Interviewer: The target is a DUF4258 domain-containing protein from unclassified Bacteroidota.

Target sequence: MKTTRYFEEERPVKHPEVSREQAAWVAQHFEHQRVQSCGRIRRWAFVEELDHYVRVILLSDGETLHNAFVDSNPEPLR

Starting antibody Fv, numbered sequentially along each chain: VH: QVQLVESGGGVVQPGRSLRLSCAASGFTFSDHLMHWIRQSPGKGLEWVAIIQPNTDVTYYADSVKGRFTISRDNSKNTLYLQMNSLRAEDTAVYYCAKSPPLGKRSYGGMDVWGQGTTVTVSS VL: DIQMTQSPSTLSTSVGDRVTITCRASQSVASFLAWYQQKPGKAPKLLIYKASTLQSGVPSRFSGSGSGTEFTLTISSLQPDDFATYYCQQIVHGFTFGQGTKLEIK

Folding the sequences together gives this model.
């Protein structure tokens, strides 16, 4: 899985609760996805080890992780 | 009674195409992540491709990207692998497999496999 | 890519023995690891997922442990039905299998 500089350098400080491994897993095992107006892709899956949904943000290529964090109040994405 | 049955294997020349099918029964096919995996004496088990149940999102191993296409037809409970530009190194037994359904809190790996179909690419 | 290396490649063993098979990842896969058993002419069968959770119907003599980069599959008292090849698989990104460990009778 490709990653941005933000994902490697800033994300772990801002969102230490989600590991790189969990973020990569969510990106490939997601339950839902939504494309943002900027072309970035949001994906969600439940991570058992965290007992929470995790949101990952990918670049528009669908292959590059940019961000990941616990989504304590996941939106109903229809 | 969960069952996956592959078909469409055979002997083909390099550069030719082949389409594999995987017939599914005994579960709600449309709810499951589906995979193709191959096995050869030289390379062992190699994951090939995955397709998501609710989107057109697919991922491929680098060795097949651009040559192989995974697809599904939920009305026929059938998974497909279109294999183009076949090479000798694509010679293998090809398995389809499922993961547990979406909405499970954990994916438990590939919990059901077919018995495989053999593809031989003669040089 | 995450490389998965199993050891040993072949293990000669006897009924009743305690067997340990090791799987090592080139980078952390957390607990996103599965173990499979394969007999000649058959498809692989899932034994363990999430590193240590037994799949339904798998005998309790099988157990898995580890996280991160090093994992073990243990068979506490080997039975005749357990002579097979065993594979680990990471499911973090890609879906890389180990090269296999063959258990042989001796």
């Amino acid at each position: 899985m490709k990653t941005t500089r933000y994902f490697e350098e800033e994300r772990p400080v801002k969102h230490p609760e989600v590991s790189r491994e969990q973020a990569a897993w969510v990106a490939q095992h997601f339950e839902h996805q939504r494309v943002q107006s900027c072309g970035r892709i949001r994906r969600w899956a439940f991570v058992e080890e965290l007992d929470h949904y995790v949101r990952v943000i990918l670049l528009s290529d669908g292959e590059t992780l940019h961000n990941a964090f616990v989504d304590s109040n996941p939106e109903p994405l229809r | 009674q969960v069952q996956l049955v592959e078909s469409g294997g055979g002997v083909v020349q390099p550069g030719r195409s082949l389409r594999l099918s995987c017939a599914a029964s005994g579960f709600t096919f449309s709810d499951h992540l589906m995979h193709w995996i191959r096995q050869s004496p030289g390379k062992g088990l190699e994951w090939v491709a995955i397709i998501q149940p609710n989107t057109d999102v697919t991922y491929y191993a680098d060795s097949v990207k651009g040559r192989f296409t995974i697809s599904r037809d939920n009305s026929k409970n059938t998974l497909y692998l279109q294999m183009n530009s076949l090479r000798a190194e694509d010679t293998a037994v090809y398995y389809c497999a499922k993961s547990p359904p979406l909405g499970k809190r954990s994916y438990g790996g590939m919990d059901v496999w077919g018995q495989g179909t053999t593809v031989t690419v003669s040089s | 890519d995450i490389q998965m290396t199993q050891s040993p490649s072949t293990l000669s063993t006897s009924v009743g023995d305690r067997v340990t098979i090791t799987c090592r990842a080139s980078q952390s896969v957390a607990s996103f690891l599965a173990w499979y058993q394969q007999k000649p002419g058959k498809a692989p069968k899932l034994l363990i997922y999430k590193a240590s959770t037994l799949q339904s119907g798998v005998p309790s003599r099988f157990s898995g442990s580890g996280s991160g980069t090093e994992f073990t599959l243990t068979i506490s008292s080997l039975q005749p039905d357990d002579f097979a090849t065993y594979y680990c698989q990471q499911i973090v990104h890609g879906f890389t299998f180990g090269q296999g460990t063959k258990l042989e009778i001796k």

All structures and effects of substitutions are computed predictions, not measurements.

Claim: the heavy-chain p.Tyr59Gln variant and the starting design bind about equally. True or false?

Designer: False; it is predicted to bind far better and becomes the reference. The tyrosine hydrogen-bonds to target Arg43 and the Gly62 backbone, whereas glutamine only grazes target Gln28. However, heavy-chain Asn54 gains a hydrogen bond to the target Glu31 backbone, and light-chain Ile91 engages target Gln28 and His29. The smaller side chain may let both chains settle closer.

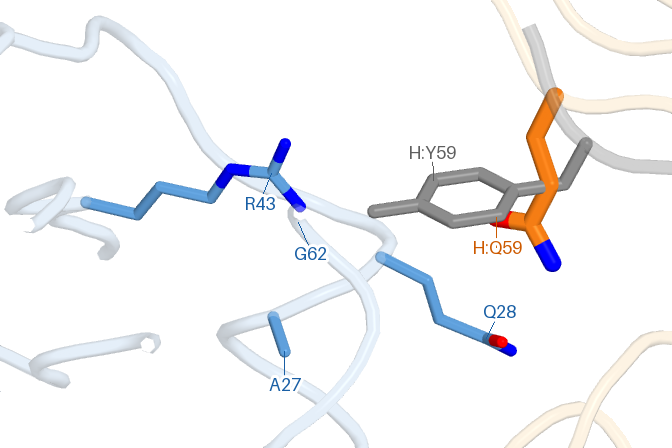
Heavy-chain p.Tyr59Gln, with the old side chain gray, the new one orange, and target Gln28, Arg43 and Gly62 blue. Here and below, any dashes link polar atoms that lie close in one sampled model; the discussion ignores those that don't recur across predictions.

Interviewer: Would ordering heavy-chain p.Leu102Gly + p.Gly103Arg + p.Tyr107Leu give me a better binder?

Designer: No, a worse one is predicted. Arg103 reaches target Phe46 and Tyr53, and Leu107 rests on target Trp25. But the binder gives up Leu102's packing and Gly103's backbone hydrogen bond, both with target Glu31, which may outweigh the gains.

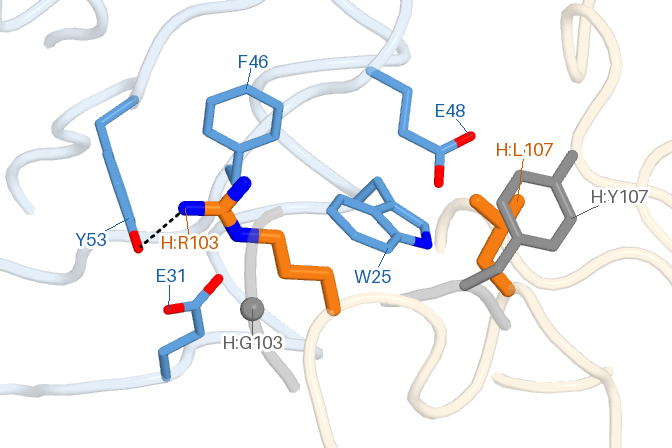
Heavy-chain p.Gly103Arg + p.Tyr107Leu with target Trp25, Glu31, Phe46 and Tyr53.

Interviewer: Does heavy-chain p.Ile50Thr + light-chain p.Phe32Tyr + p.Gly94Met bind less well than the reference?

Designer: No, modelled binding is far better, and all three carry forward. Light-chain Tyr32 still lies against target Gln22 and Trp25, light-chain Met94 keeps the backbone hydrogen bond to target Gln28, and heavy-chain Thr50 has no lasting contact. These local changes explain little, though the heavy chain gains packing elsewhere against target Gln28, His29 and Glu48.

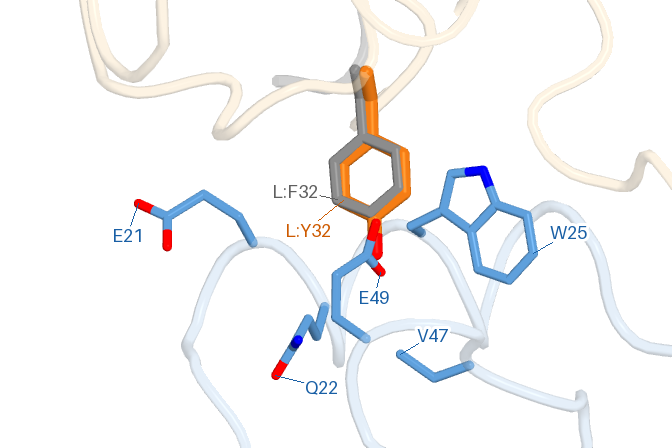
Light-chain p.Phe32Tyr with target Glu21, Gln22 and Trp25.

Interviewer: True or false: light-chain p.Ser28Asn + p.Val29Leu + p.Tyr32Leu strengthens binding.

Designer: False; predicted binding gets far weaker. Asn28 lacks serine's hydrogen bond to target Glu21, which Leu29, like valine, only brushes. Leu32 keeps target Trp25 but loses Gln22. Either the missing serine hydroxyl or the missing aromatic ring could matter.

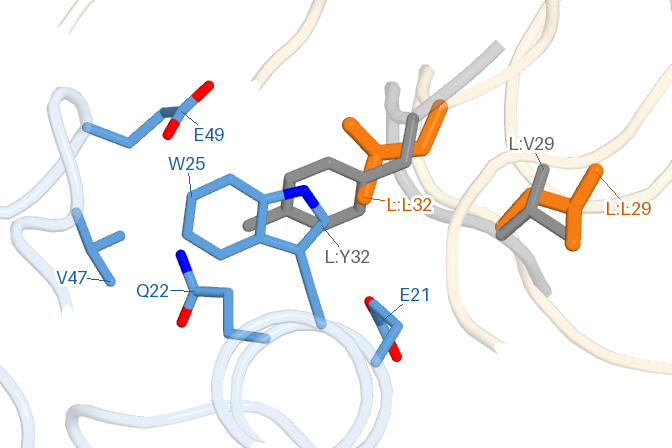
Light-chain p.Val29Leu + p.Tyr32Leu with target Glu21, Gln22 and Trp25.

Interviewer: Is heavy-chain p.Leu33Ala + p.Leu102Phe + light-chain p.Ser28Gly bad news for binding?

Designer: Yes, very bad news in the prediction. Heavy-chain Ala33 loses leucine's faint touch on target Gln28 and His29, and Phe102 lies against target Phe30 and Glu31 instead of His29. Light-chain Gly28 drops the hydrogen bond to target Glu21. The damage cannot be pinned on one substitution.

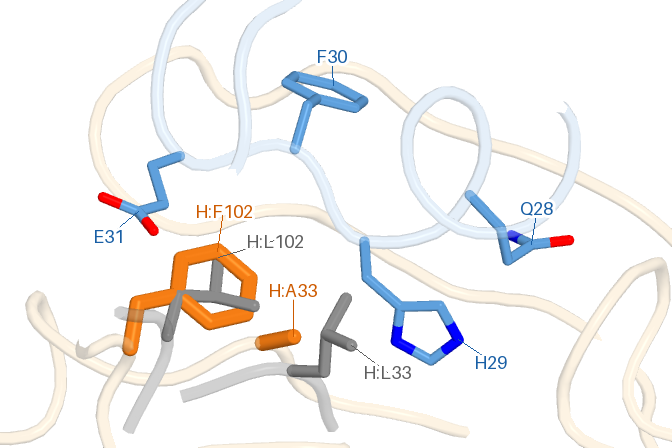
Heavy-chain p.Leu33Ala + p.Leu102Phe with target Gln28, His29, Phe30 and Glu31.

Interviewer: Would heavy-chain p.Leu33Met + light-chain p.Val92Met bind better or worse than the reference?

Designer: Better, as modelled, so this becomes the reference. Heavy-chain Met33 settles against target His29, which leucine scarcely reaches. Light-chain Met92 keeps valine's contact with target Glu21 and adds Ala24. Longer, flexible side chains plausibly fill spare room, although light-chain Phe95 leaves target His29.

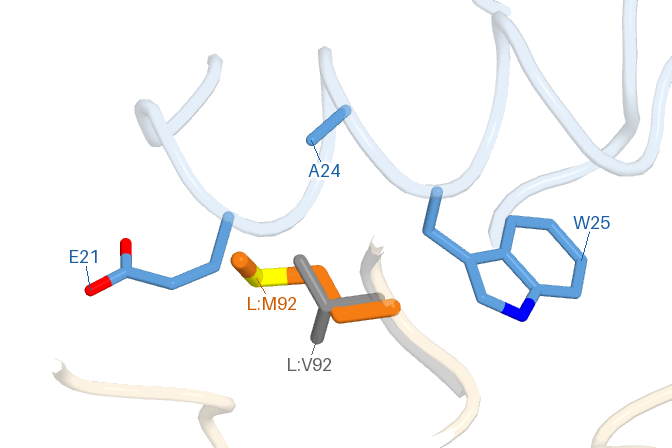
Light-chain p.Val92Met with target Glu21, Ala24 and Trp25.

Interviewer: Claim: light-chain p.Val29Pro + p.Tyr32Phe and the reference bind about equally. True or false?

Designer: False; it is predicted to bind far worse, with no reliable placement on the target. In the reference, Val29 skims target Glu21, and Tyr32 covers target Glu21 and Trp25. Earlier designs dock with Phe32, so I suspect proline distorts the loop, but that is an inference.

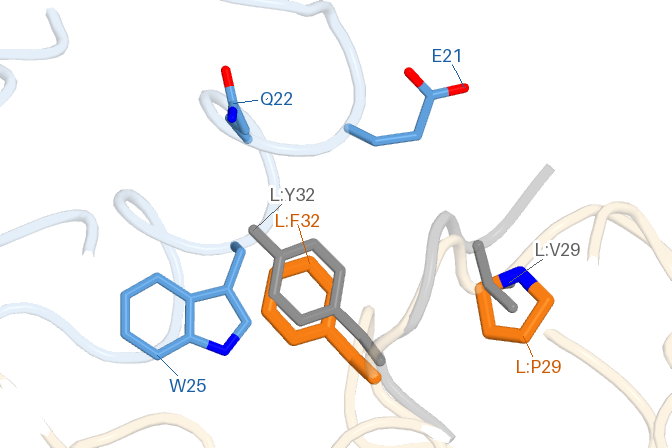
Light-chain p.Val29Pro + p.Tyr32Phe with target Glu21, Gln22 and Trp25.

Interviewer: Would ordering heavy-chain p.Gln52Val + light-chain p.His93Trp give me a better binder?

Designer: No, an equivalent one is expected, so the reference stays. Light-chain Trp93 keeps histidine's contact with target Met1 and spreads onto Ala27, Gln28 and Glu63. Heavy-chain Val52 retains target Phe30 but loses glutamine's hydrogen bond to the target Gln28 backbone. Gain and loss may cancel.

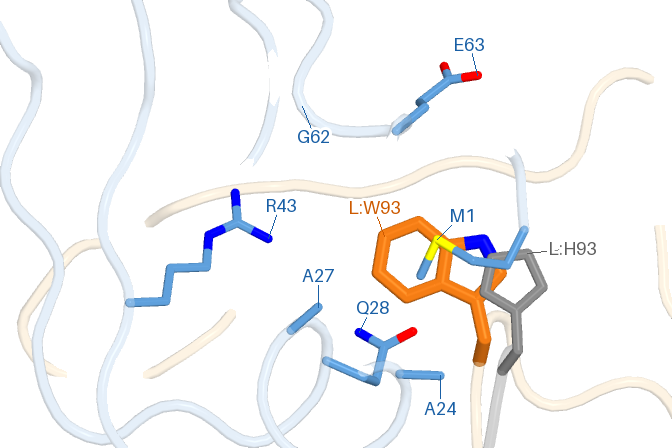
Light-chain p.His93Trp with target Met1, Ala27, Gln28 and Glu63.

Interviewer: Does heavy-chain p.Thr55Ser + p.Leu102His + light-chain p.Ile91Leu bind less well than the reference?

Designer: Yes, far less well by prediction. In the reference, heavy-chain Thr55 meets target Phe30, heavy-chain Leu102 meets target His29 and Glu31, and the light-chain Ile91 backbone hydrogen-bonds to target Gln28. The variant's docking is too uncertain to show what fails.

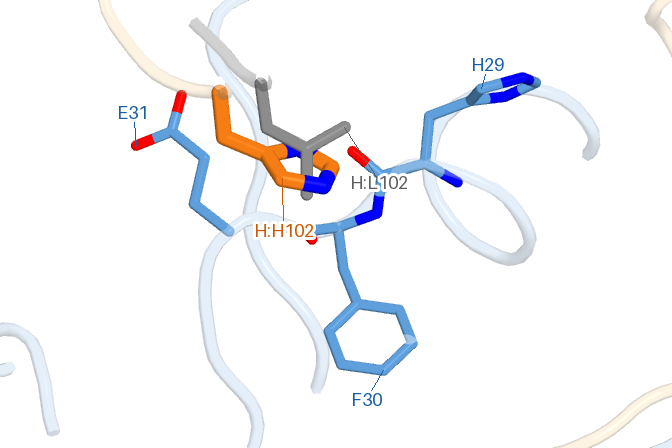
Heavy-chain p.Leu102His with target His29, Phe30 and Glu31.

Interviewer: True or false: heavy-chain p.Ser106Lys + light-chain p.Met92Phe strengthens binding.

Designer: False; computed binding is far weaker, and no trustworthy complex emerges. Heavy-chain Ser106 only grazes target Trp25, while light-chain Met92 fits against target Glu21 and Ala24. A rigid ring or a long lysine might crowd this surface, but there are no new contacts to confirm it.

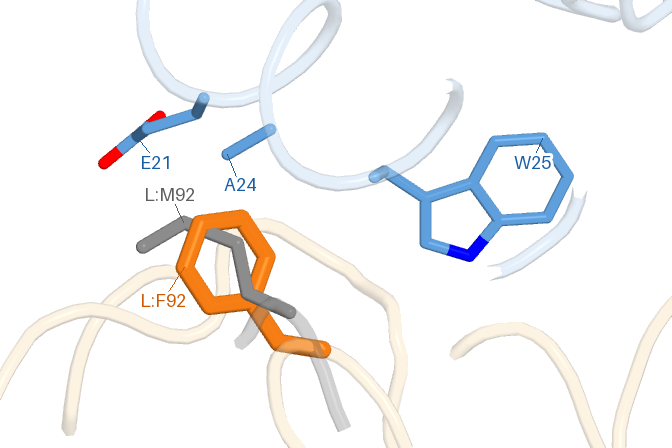
Light-chain p.Met92Phe with target Glu21, Ala24 and Trp25.

Interviewer: Is heavy-chain p.Ser106Ala + p.Tyr107Trp + light-chain p.Tyr32His bad news?

Designer: Yes, predicted binding falls steeply. In the reference, heavy-chain Tyr107 lies against target Glu48 and Glu49 and hydrogen-bonds to both, Glu48 through its backbone. Tryptophan, lacking the hydroxyl, merely brushes target Trp25, and heavy-chain Ala106 has no stable contact. Light-chain His32 gains a hydrogen bond to target Trp25 but leaves Glu21. Losing hold of these glutamates is a plausible cause.

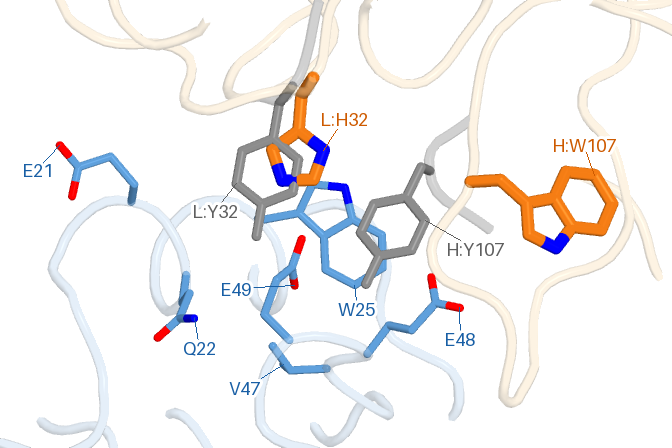
Heavy-chain p.Tyr107Trp + light-chain p.Tyr32His with target Glu21, Trp25, Glu48 and Glu49.

Interviewer: Would light-chain p.Tyr32Arg bind better or worse than the reference?

Designer: Far worse, the prediction says. Arginine stays against target Trp25 and forms a salt bridge with Glu49, but abandons Glu21. Heavy-chain Tyr107 loses its hydrogen bond to target Glu49, and light-chain Ser28 detaches from target Glu21. The new charge pair seems to displace interactions worth more than itself.

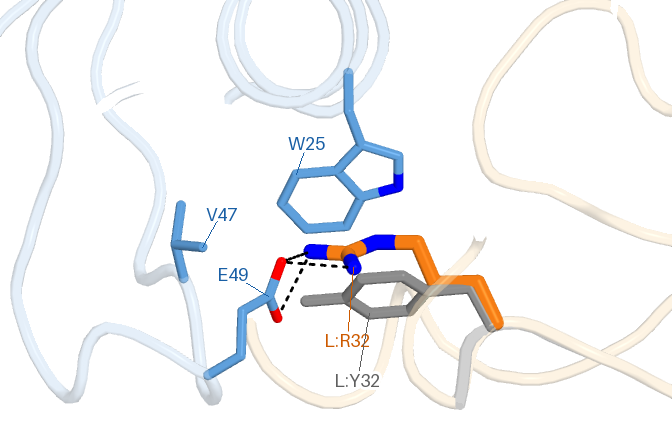
Light-chain p.Tyr32Arg with target Trp25, Val47 and Glu49, the old binder overlaid on the new pose.

Interviewer: Claim: light-chain p.Ser28Leu + p.Ile91Phe and the reference bind about equally. True or false?

Designer: False; modelled binding is far worse, with no dependable arrangement to inspect. Leucine cannot supply serine's side-chain hydrogen bond to target Glu21, and a bulky Phe91 might shift the backbone that bonds to target Gln28. Both explanations are conjecture.

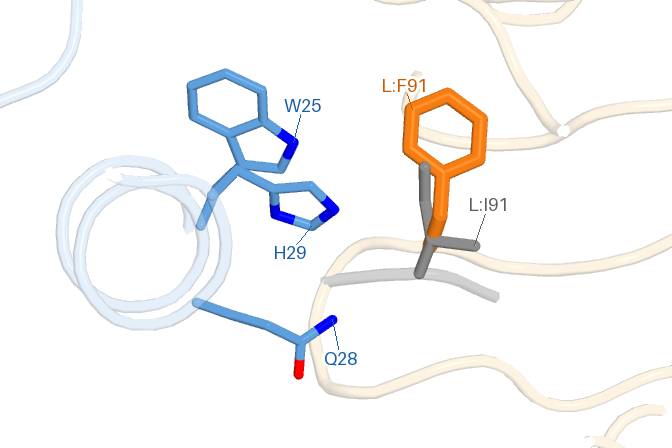
Light-chain p.Ile91Phe with target Trp25, Gln28 and His29.

Interviewer: Would ordering heavy-chain p.Ser106Trp + light-chain p.His93Tyr give me a better binder?

Designer: No, a far worse one is expected. Heavy-chain Trp106, despite its size, still only skims target Trp25. Light-chain Tyr93 trades target Met1 for Ala24, and light-chain Ser28 loses its hold on target Glu21. The added bulk may nudge the binder out of position.

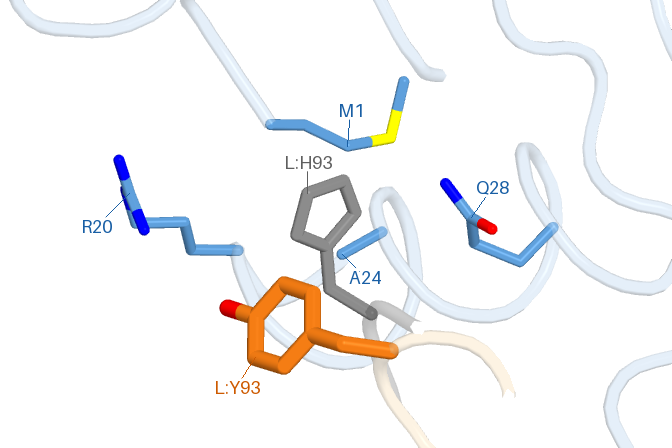
Light-chain p.His93Tyr with target Met1, Arg20, Ala24 and Gln28.

Interviewer: Does heavy-chain p.Lys104Gly + p.Tyr107Arg + light-chain p.Ser28Tyr bind less well than the reference?

Designer: Yes, far less well as computed. The variant replaces heavy-chain Lys104, which lies along target Phe46, and the hydroxyl-bearing partners of target Glu48, Glu49 and Glu21. Arginine near glutamates sounds attractive, but the complex is too uncertain to show any pairing or explain the loss.

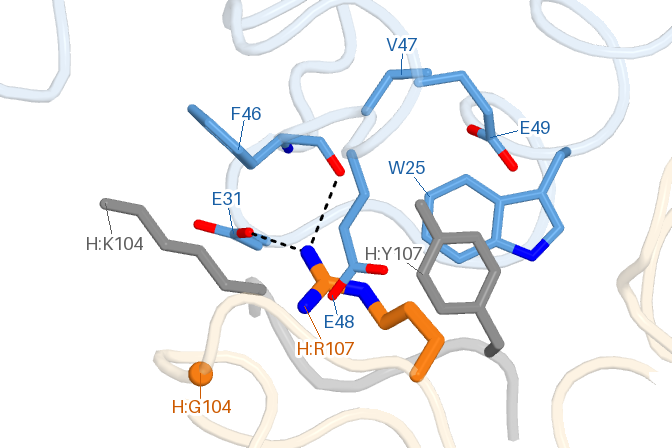
Heavy-chain p.Lys104Gly + p.Tyr107Arg with target Phe46, Glu48 and Glu49.

Interviewer: True or false: light-chain p.Met92Gly + p.His93Thr strengthens binding.

Designer: False; predicted binding weakens greatly. Met92's packing against target Glu21 and Ala24, and His93's against target Met1, give way to glancing touches. The smaller residues probably leave gaps, and glycine may also loosen the loop.

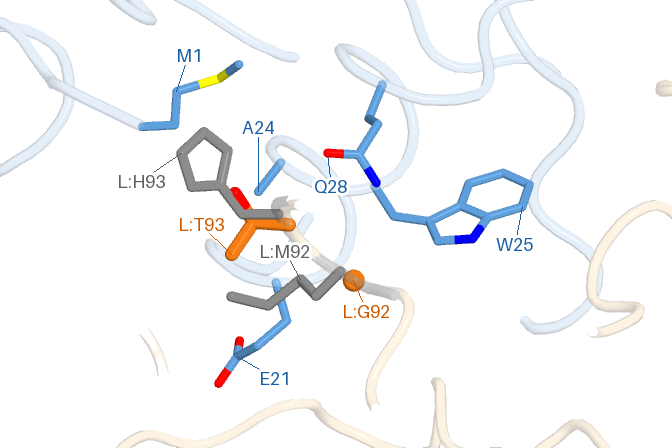
Light-chain p.Met92Gly + p.His93Thr with target Met1, Glu21, Ala24 and Gln28.

Interviewer: Is heavy-chain p.Met33His + light-chain p.Ser28Tyr + p.Ala30Tyr bad news?

Designer: Yes, it is predicted to bind far worse and cannot be placed with confidence. In the reference, heavy-chain Met33 meets target His29, while the small light-chain Ser28 and Ala30 sit against target Glu21. Two tyrosines may not fit there, though losing methionine could also contribute.

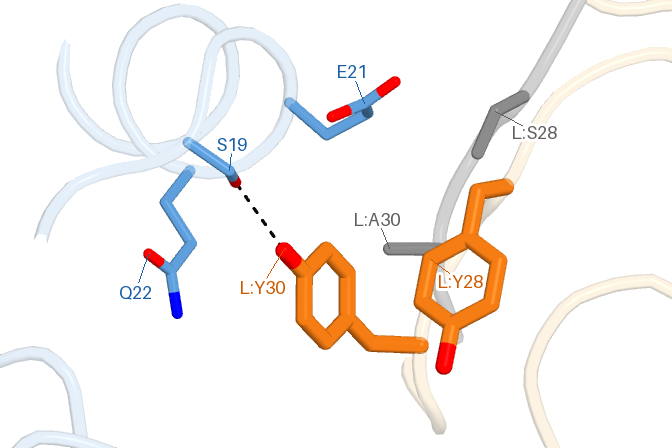
Light-chain p.Ser28Tyr + p.Ala30Tyr with target Ser19, Glu21 and Gln22.

Interviewer: Which design comes out best overall?

Designer: The one carrying heavy-chain p.Leu33Met + p.Ile50Thr + p.Tyr59Gln and light-chain p.Phe32Tyr + p.Val92Met + p.Gly94Met. It is predicted to bind far better than the start, with a confidently modelled interface.

Its sequence: VH: QVQLVESGGGVVQPGRSLRLSCAASGFTFSDHMMHWIRQSPGKGLEWVATIQPNTDVTQYADSVKGRFTISRDNSKNTLYLQMNSLRAEDTAVYYCAKSPPLGKRSYGGMDVWGQGTTVTVSS VL: DIQMTQSPSTLSTSVGDRVTITCRASQSVASYLAWYQQKPGKAPKLLIYKASTLQSGVPSRFSGSGSGTEFTLTISSLQPDDFATYYCQQIMHMFTFGQGTKLEIK

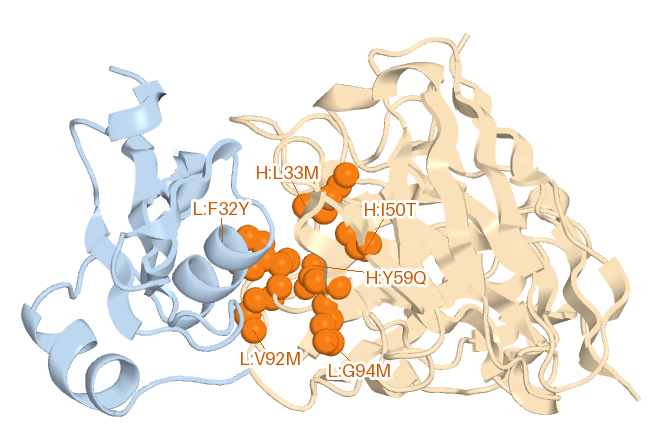
The whole final complex, with the target pale blue, the binder pale orange, and side chains that differ from the start as orange spheres.

Interviewer: What does this target want from a binder?

Designer: The predictions favor a close fit around target Gln28, His29 and Phe30. On the heavy chain, that means glutamine rather than tyrosine at 59, the only improvement traced to a single substitution. Nonpolar Met33 and Leu102 cover target His29, while Gln52, Thr55 and Val57 surround target Phe30. The backbones of light-chain 91 and 94 hydrogen-bond to target Gln28.

Around target Glu21, Ala24 and Trp25, they favor a light chain with a small hydrogen-bonding serine at 28, a small alanine at 30, an aromatic tyrosine at 32 and a flexible methionine at 92. Target Glu48 and Glu49 suit heavy-chain Tyr107, with light-chain Lys50 providing a salt bridge to the former.

They disfavor arginine at light-chain 32, despite its salt bridge. Variants that replace light-chain Ser28 or heavy-chain Leu102 or Tyr107, or put glycine or phenylalanine at light-chain 92, also fare worse, though always alongside other substitutions. Avoid adding bulk or charge where it costs the existing fit.